Designing a minibinder for a putative antitoxin

The target is a putative toxin-antitoxin system antitoxin component of the TIGR02293 family, from Chitinophagaceae.

Target sequence: MRTGNVLAKYEPSFDNDITLLLSAKKGLKPEAVFDFITISQFSANLVEQLLNKTIKTFTKYKEQNTPLDATVSEKLLKLFALYDKGTLVFGNVDEFNKWMALPSFGLGNQVPLELLDTITGIELIAEELTRIAYGDIA

Starting binder sequence: SLKELYEAQTIKYRQLANDATEMIYRVNAQIRAIKASGADDEEARRELRRLRRRKRGLREFWKLAMKAVSIAWDAAEAQ

Predicted starting complex, target first:
Amino acid sequence: MRTGNVLAKYEPSFDNDITLLLSAKKGLKPEAVFDFITISQFSANLVEQLLNKTIKTFTKYKEQNTPLDATVSEKLLKLFALYDKGTLVFGNVDEFNKWMALPSFGLGNQVPLELLDTITGIELIAEELTRIAYGDIA
Amino acid sequence: SLKELYEAQTIKYRQLANDATEMIYRVNAQIRAIKASGADDEEARRELRRLRRRKRGLREFWKLAMKAVSIAWDAAEAQ
Repeated sequence: MRTGNVLAKYEPSFDNDITLLLSAKKGLKPEAVFDFITISQFSANLVEQLLNKTIKTFTKYKEQNTPLDATVSEKLLKLFALYDKGTLVFGNVDEFNKWMALPSFGLGNQVPLELLDTITGIELIAEELTRIAYGDIA
Repeated sequence: SLKELYEAQTIKYRQLANDATEMIYRVNAQIRAIKASGADDEEARRELRRLRRRKRGLREFWKLAMKAVSIAWDAAEAQ
């Protein structure tokens, strides 16, 4: 129930690339990290690896009302957009995560979770999801 | 172990989904080739209908394979 409400909170910020860029430059509230953990079901350790900061650091930012820097904010918004799309394609996050955890032909037999360390990797996954969902339309 | 068996099934069913994806890409390439040729006669239209029908079947198979992945995954986690 909370996953849909959580995604809706960030949807205006990742609606398109220019909006995403402007939101990232402004900086997300640190609670966005914890909101992403909720919707993605990622372990804290995985999120720390992806954002190159510890949960302890994000908790401190939250206590201090310190906005996330632009780099972290941009990646987090791209991840929100990816999970919005993947959840739509697969119906729920649990099924999307099972697809993300195993090699994908359309991504050169790479495991999609292993491509999340760069913006390019996130975008390649989003493109593959489009091919899965809408190949007949394109 | 039973967990290892279900994990192996998960990988096997994911490979079936990947095989379907590869076949869909090949069908898409054939569709693009017909469109690029400019062919618009009855033979070309019939071939496009056949290819689109094949692609729909491959997508249904892909969905079933991914459902099998999910079932095997959940079975492994239940161990």

The structures and effects described here are a model's predictions, plausible but untested by experiment.

1. Q: In binder helix 1, E7 has no steady target contact, while R14 lies against the target's W99 and L102 and hydrogen-bonds to the backbone of W99, L102 and P103. In helix 2, R59 touches target G135. What do E7Q, R14M and R59F do together? A: The candidate is a better predicted binder and becomes the working design. Q7 stays free, M14 keeps only the contact with target L102, and F59 rests on target G135 and A138. Nonpolar side chains may suit these surfaces better than charged arginines, though no single mutation can be credited.

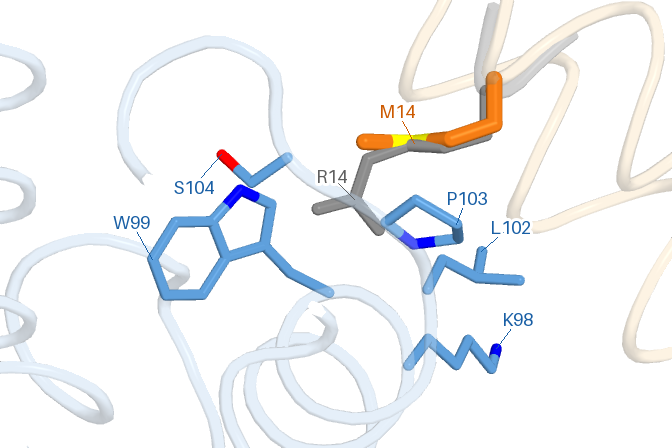
R14M beside target W99, L102 and P103, with the old side chain gray, the new one orange and target residues blue. Each close-up shows one of several predicted models, with close polar atoms joined by dashes; the text goes by what most predictions agree on, which may be fewer bonds.

2. Q: Binder I24 in helix 1 touches target I137 and A138. In helix 2, K55 and D74 form salt bridges with target D136 and K98, respectively, and D74 also sits near the like-charged target E95. What follows from I24L, K55A and D74E? A: Predicted binding is about the same, so the working design stays. L24 only grazes target I132, A55 loses the salt bridge, and E74 keeps its own while lying against K98. The bridge to D136 may be dispensable, or gains elsewhere may mask its loss.

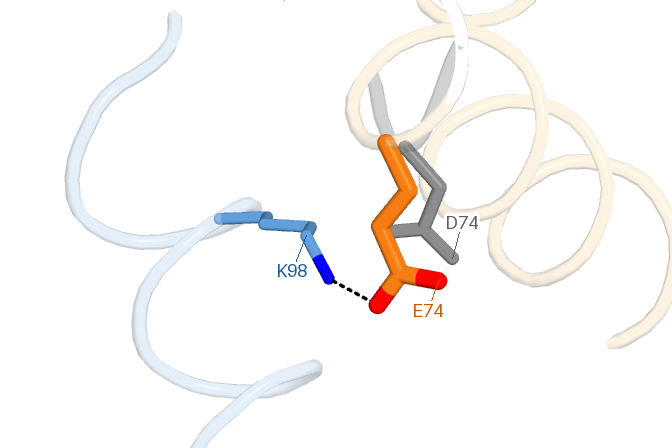
D74E beside target K98.

3. Q: Binder E60, in helix 2, makes no lasting contact with the target. How does the charge reversal E60R fare? A: The predicted effect is neutral, and the mutation is not kept. R60 makes no contact either, which probably explains why its charge matters little.

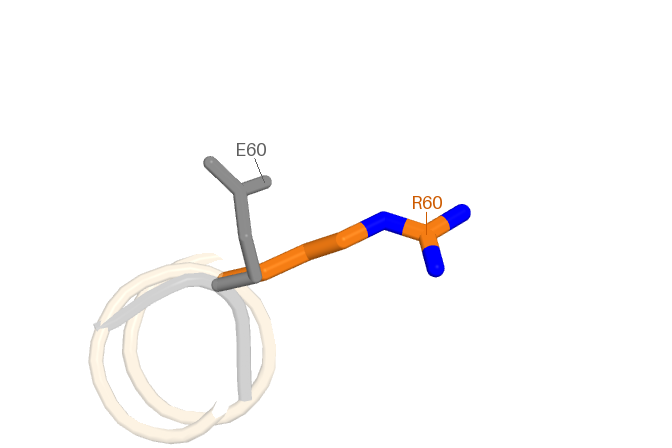
E60R, with no target residue close enough to be drawn.

4. Q: Binder S70, in helix 2, hydrogen-bonds to target E95 and K98. What happens with S70A? A: Predicted binding hardly changes, and S70 stays. A70 rests against K98, and the binder shifts so that its T21 and I24 meet target I132. The serine's hydrogen bonds seem replaceable, perhaps because water can satisfy these charged partners just as well.

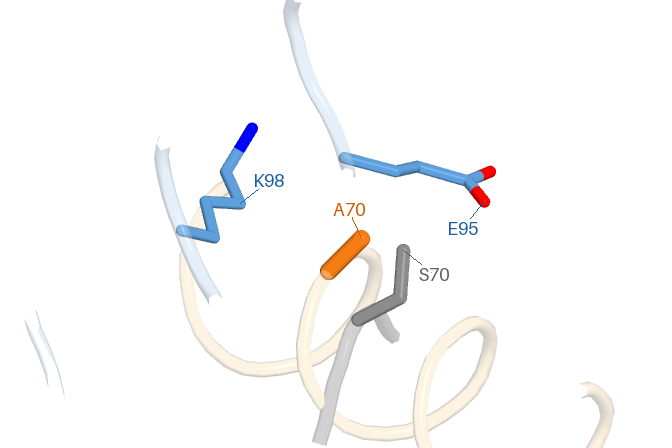
S70A beside target E95 and K98.

5. Q: Binder M14, in helix 1, leans on target L102. What is the effect of M14W? A: This is a poorer predicted binder, and M14 stays. W14 touches target W99, L102 and P103 and hydrogen-bonds to the P103 backbone, while binder T10 loses touch with L102. The added contacts do not explain the decline, but a rigid ring may fit this loop less comfortably than flexible methionine.

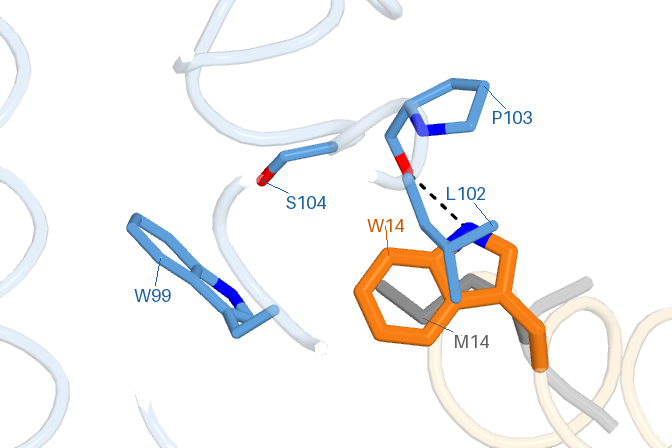
M14W beside target W99, L102, P103 and S104.

6. Q: Binder F59, in helix 2, rests on target G135 and A138. What comes of adding a hydroxyl with F59Y? A: The prediction is essentially unchanged, as is the working design. Y59 lies against target I132 and A133 instead, and binder S70 loses its hydrogen bond to target E95. The site apparently accepts either ring, in more than one placement.

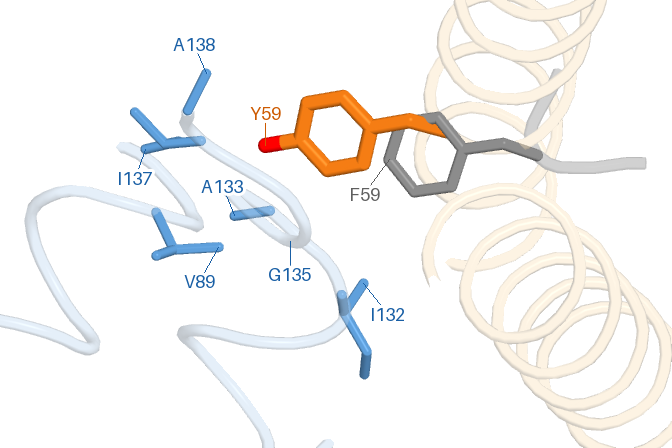
F59Y among target I132, A133, G135 and A138.

7. Q: Binder I24 in helix 1 touches target I137 and A138. In helix 2, M66 meets target W99, and W73 covers target K98, A101 and L102. How do I24R, M66I and W73V fare? A: The predicted effect is strongly negative, and all are dropped. R24 hydrogen-bonds to the backbone of target I132, I66 meets target F90 in place of W99, and V73 reaches only K98. Lost nonpolar contact is a likely cause, but the damage cannot be assigned to one position.

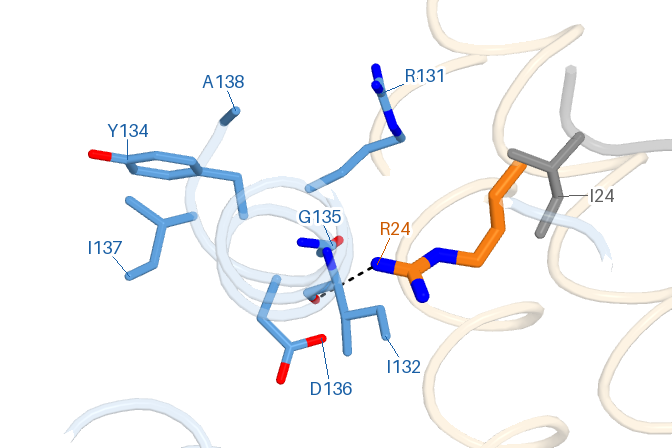
I24R near target I132, I137 and A138.

8. Q: In binder helix 1, N18 hydrogen-bonds to the backbone of target P103 and F105 and touches S104 and F105, while E22 also lies against F105. In helix 2, S70 hydrogen-bonds to target E95 and K98. What do N18E, E22D and S70T do? A: They give a much poorer predicted binder and are discarded. The model cannot place this candidate reliably, so its contacts are unknown. Glutamate lacks asparagine's amide and cannot donate a hydrogen bond to a backbone carbonyl, which makes N18E a suspect, though the other mutations may contribute.

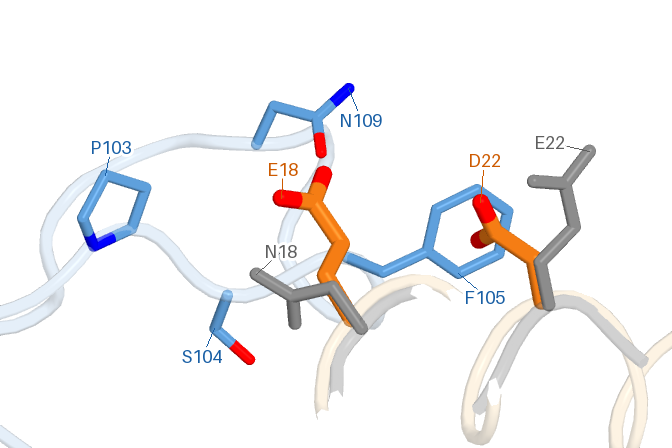
N18E and E22D near target P103, S104 and F105, with the candidate laid onto the earlier design's pose.

9. Q: In binder helix 1, M14 touches target L102 and E22 touches target F105. In helix 2, F59 rests on target G135 and A138. What results from M14E, E22I and F59Y? A: The predicted effect is large and negative, so the working design stands. No trustworthy binding arrangement emerges. Since F59Y alone is neutral, suspicion falls on the helix 1 mutations, perhaps especially the negative charge placed beside nonpolar L102.

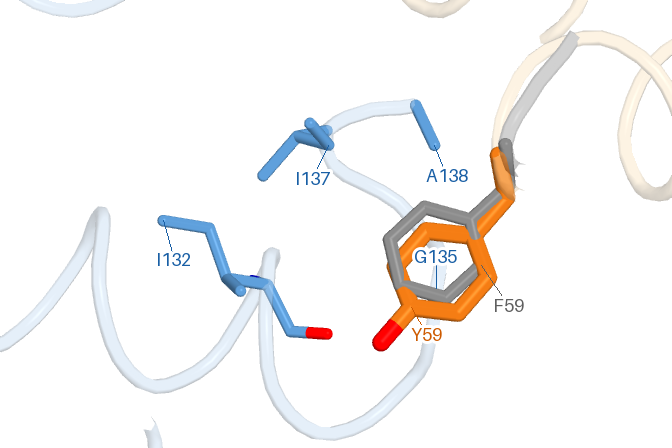
F59Y near target I132, G135, I137 and A138, with the candidate laid onto the earlier design's pose.

10. Q: Binder M23 in helix 1 and K67 in helix 2 have no steady target contacts, and V69 in helix 2 just brushes target L102. What is the effect of M23E, K67R and V69M? A: The candidate is a comparable predicted binder and is not adopted. E23 and R67 remain free, while M69 reaches target K98 and L102 and binder T10 loses contact with L102. Any benefit of the longer side chain at 69 may be small or offset.

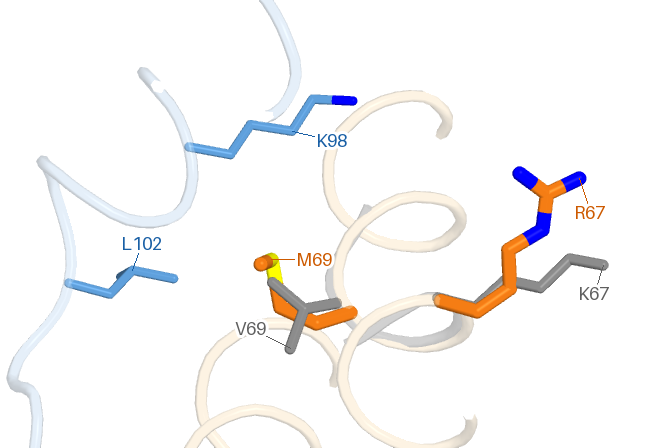
V69M and K67R, with target K98 and L102.

11. Q: Binder M14 and E22 in helix 1 touch target L102 and F105, respectively, and F59 in helix 2 meets target G135 and A138. How do M14Y, E22M and F59L fare? A: The predicted effect is negative, and none is kept. Y14 touches target W99, L102 and P103 and hydrogen-bonds to the P103 backbone, M22 stays on F105, and L59 meets target A133. The binder shifts, and its N18 loses both its own bond to P103 and its contact with target S104. As with W14, a ring at 14 may be awkward, though this candidate does not isolate it.

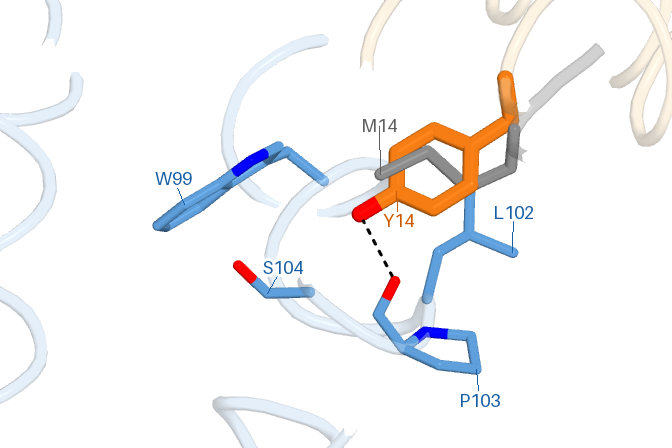
M14Y beside target W99, L102, P103 and S104.

12. Q: Binder M14 still touches target L102, E22 target F105, and F59 target G135 and A138. What happens with M14N, E22L and F59W? A: A poorer predicted binder results, and it is set aside. N14 keeps L102 and hydrogen-bonds to the target's P103 backbone, and L22 stays on F105. W59 lies against target R131, I132 and G135, hydrogen-bonding to the G135 backbone, while binder Y25 loses its hydrogen bond to R131. The bulky W59 may disturb that neighborhood, or polar N14 may suit L102 less well.

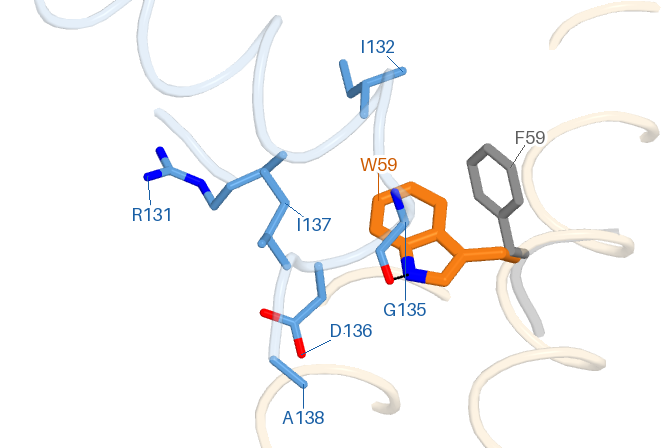
F59W beside target R131, I132 and G135.

13. Q: Binder W62, in helix 2, sits against the target's nonpolar F90, I132 and I137. What does W62F do? A: The predicted effect is positive, and F62 joins the working design. It nestles against target F90, W99 and I132. The binder shifts, bringing its T21 and I24 onto I132 and its Y25 against target E128, while S70 gives up its hydrogen bond to target E95. The smaller, wholly nonpolar ring probably lets both helices settle more closely around I132.

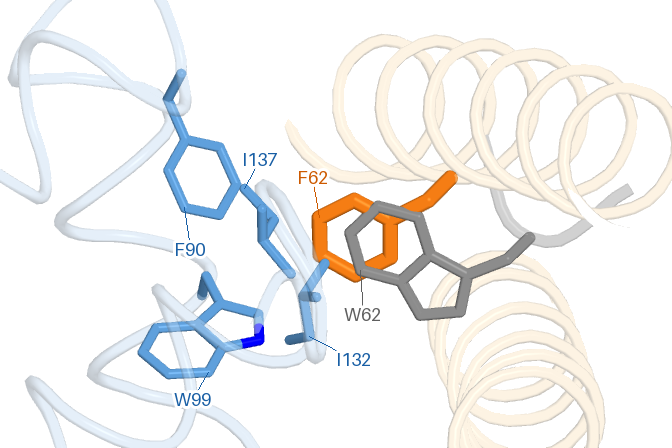
W62F among target F90, W99, I132 and I137.

14. Q: Binder M66, in helix 2, now touches target F90 and W99. What is the effect of M66L? A: The candidate is a far poorer predicted binder, so M66 stays. L66 touches the same residues, and binder Y25 loses its close packing with target E128, which hardly explains so large a drop. Methionine's long, unbranched chain may fit against these rings in a way that a branched one cannot, which would also agree with the candidate containing M66I.

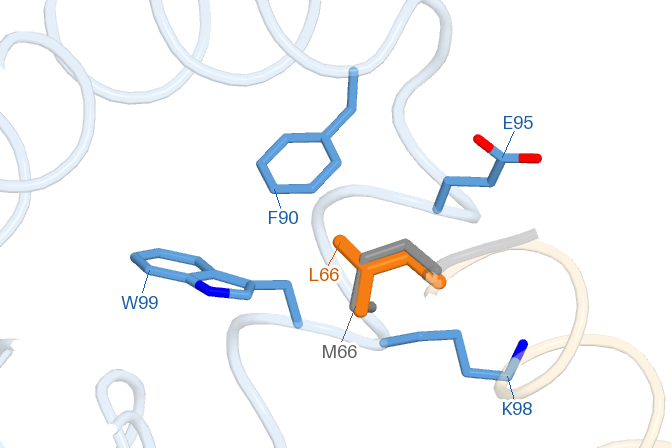
M66L near target F90, E95, K98 and W99.

15. Q: Binder F62, in helix 2, contacts target F90, W99 and I132. What follows from F62G? A: The predicted effect is sharply negative, and F62 is retained. G62 has no steady contact, and binder I24 comes away from target I132. Binder K55 trades its hydrogen bond to the target's R131 backbone for a salt bridge with target D136, without rescuing the candidate. Glycine probably leaves a cavity over the nonpolar patch and may also loosen the helix.

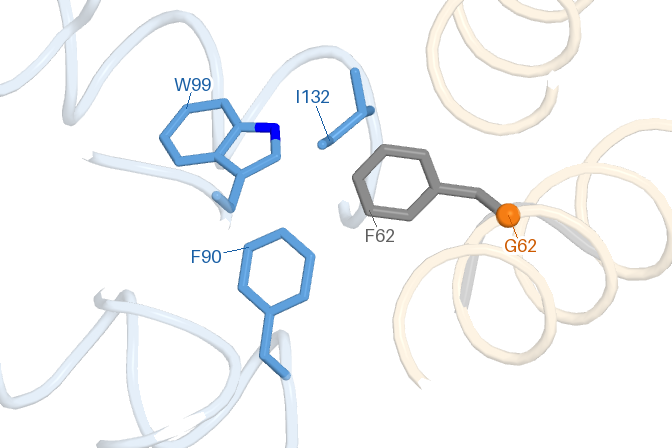
F62G beside target F90, W99 and I132.

16. Q: Binder Y25, in helix 1, lies against target F105, G106, E128 and R131, and hydrogen-bonds to E128, R131 and the G106 backbone. How does Y25H fare? A: The predicted effect is negligible, and Y25 stays. H25 keeps only a hydrogen bond to E128. The contacts do not explain why losing so much costs so little; that bond may be the useful part, or the position may matter less than it appears.

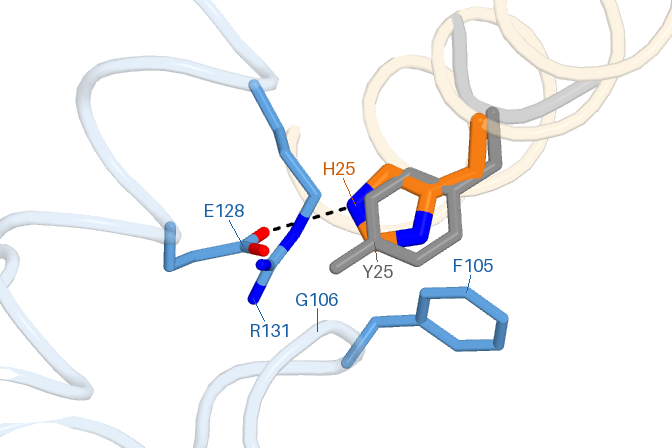
Y25H among target F105, G106, E128 and R131.

17. Q: In binder helix 1, R32 touches target D136 and A33 has no steady contact. In helix 2, F59 now lies on target V89, I132 and A133. What do R32E, A33R and F59K do? A: They make a much poorer predicted binder and are not carried forward. Neither E32 nor R33 holds on to the target, and K59 keeps only A133, hydrogen-bonding to its backbone. Binder T21 and I24 also leave I132. Replacing a ring with a charge on this nonpolar surface is a plausible cause, as is putting an acid near D136.

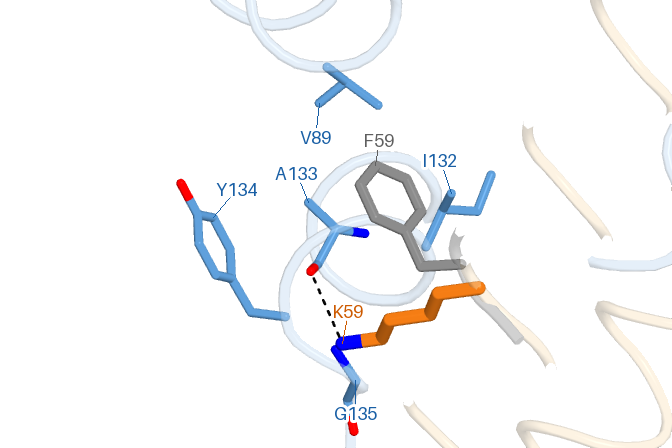
F59K near target V89, I132 and A133.

18. Q: In binder helix 1, M14 touches target L102 and K35 has no lasting contact. In helix 2, F62 meets target F90, W99 and I132. What results from M14R, K35I and F62P? A: The predicted effect is heavily negative, and the working design is unchanged. The model finds no dependable way to dock the candidate. F62P is the likeliest cause, since proline removes the ring and disrupts helical hydrogen bonding, whereas R14 is compatible with docking in the starting design.

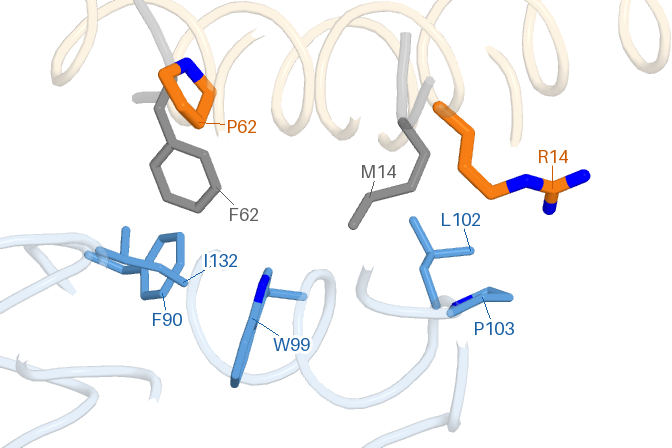
F62P and M14R, with target F90, W99, L102, P103 and I132.

19. Q: Binder F62 rests against target F90, W99 and I132. What comes of adding a hydroxyl with F62Y? A: This candidate is a poorer predicted binder, so F62 stays. Y62 leaves those partners for target I137, and the binder shifts, taking its T21 and I24 off I132. The hydroxyl probably lacks room or a polar partner in the patch, which fits phenylalanine also outdoing the larger, partly polar tryptophan.

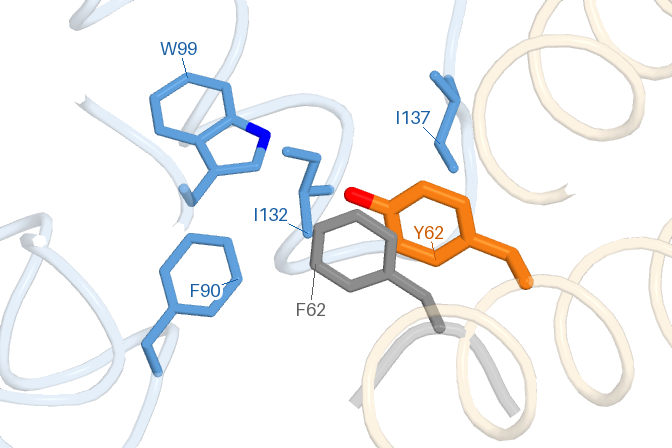
F62Y among target F90, W99, I132 and I137.

The best design overall is candidate 13, which carries E7Q, R14M, R59F and W62F. It is a far better predicted binder than the start, and its interface is modelled with confidence.

Final binder sequence: SLKELYQAQTIKYMQLANDATEMIYRVNAQIRAIKASGADDEEARRELRRLRRRKRGLFEFFKLAMKAVSIAWDAAEAQ

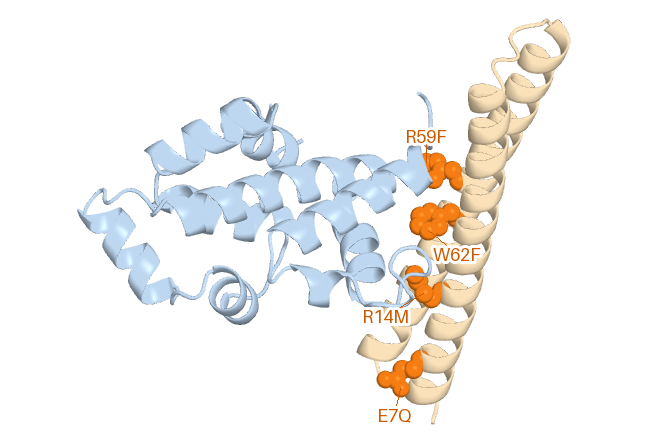
The whole final complex, with the target pale blue, the binder pale orange and side chains that differ from the start shown as orange spheres.

The predictions favor a binder that fits closely over the target's nonpolar F90, W99 and I132. The clearest preferences are at binder positions 62 and 66. Phenylalanine at 62 does better than tryptophan, tyrosine or glycine, and methionine at 66 does far better than leucine. Nearby, position 59 appears to suit phenylalanine or tyrosine, while binder T21 and I24 close in on I132.

Along the target's stretch from K98 to F105, the favored design has methionine at binder position 14 against L102, N18 hydrogen-bonded to the loop backbone, E22 against F105, and W73 over K98, A101 and L102. Support for N18, E22 and W73 is weaker, because they change only alongside other mutations. Binder positions 25, 60 and 70 tolerate the substitutions tried.

The predictions argue against tryptophan at 14, branching at 66, and removing or enlarging the ring at 62. Less directly, they discourage proline at 62, lysine at 59 and acidic residues at 14 or 18. Extra contacts and hydrogen bonds do not by themselves improve predicted binding; the shape of the nonpolar fit seems to matter more.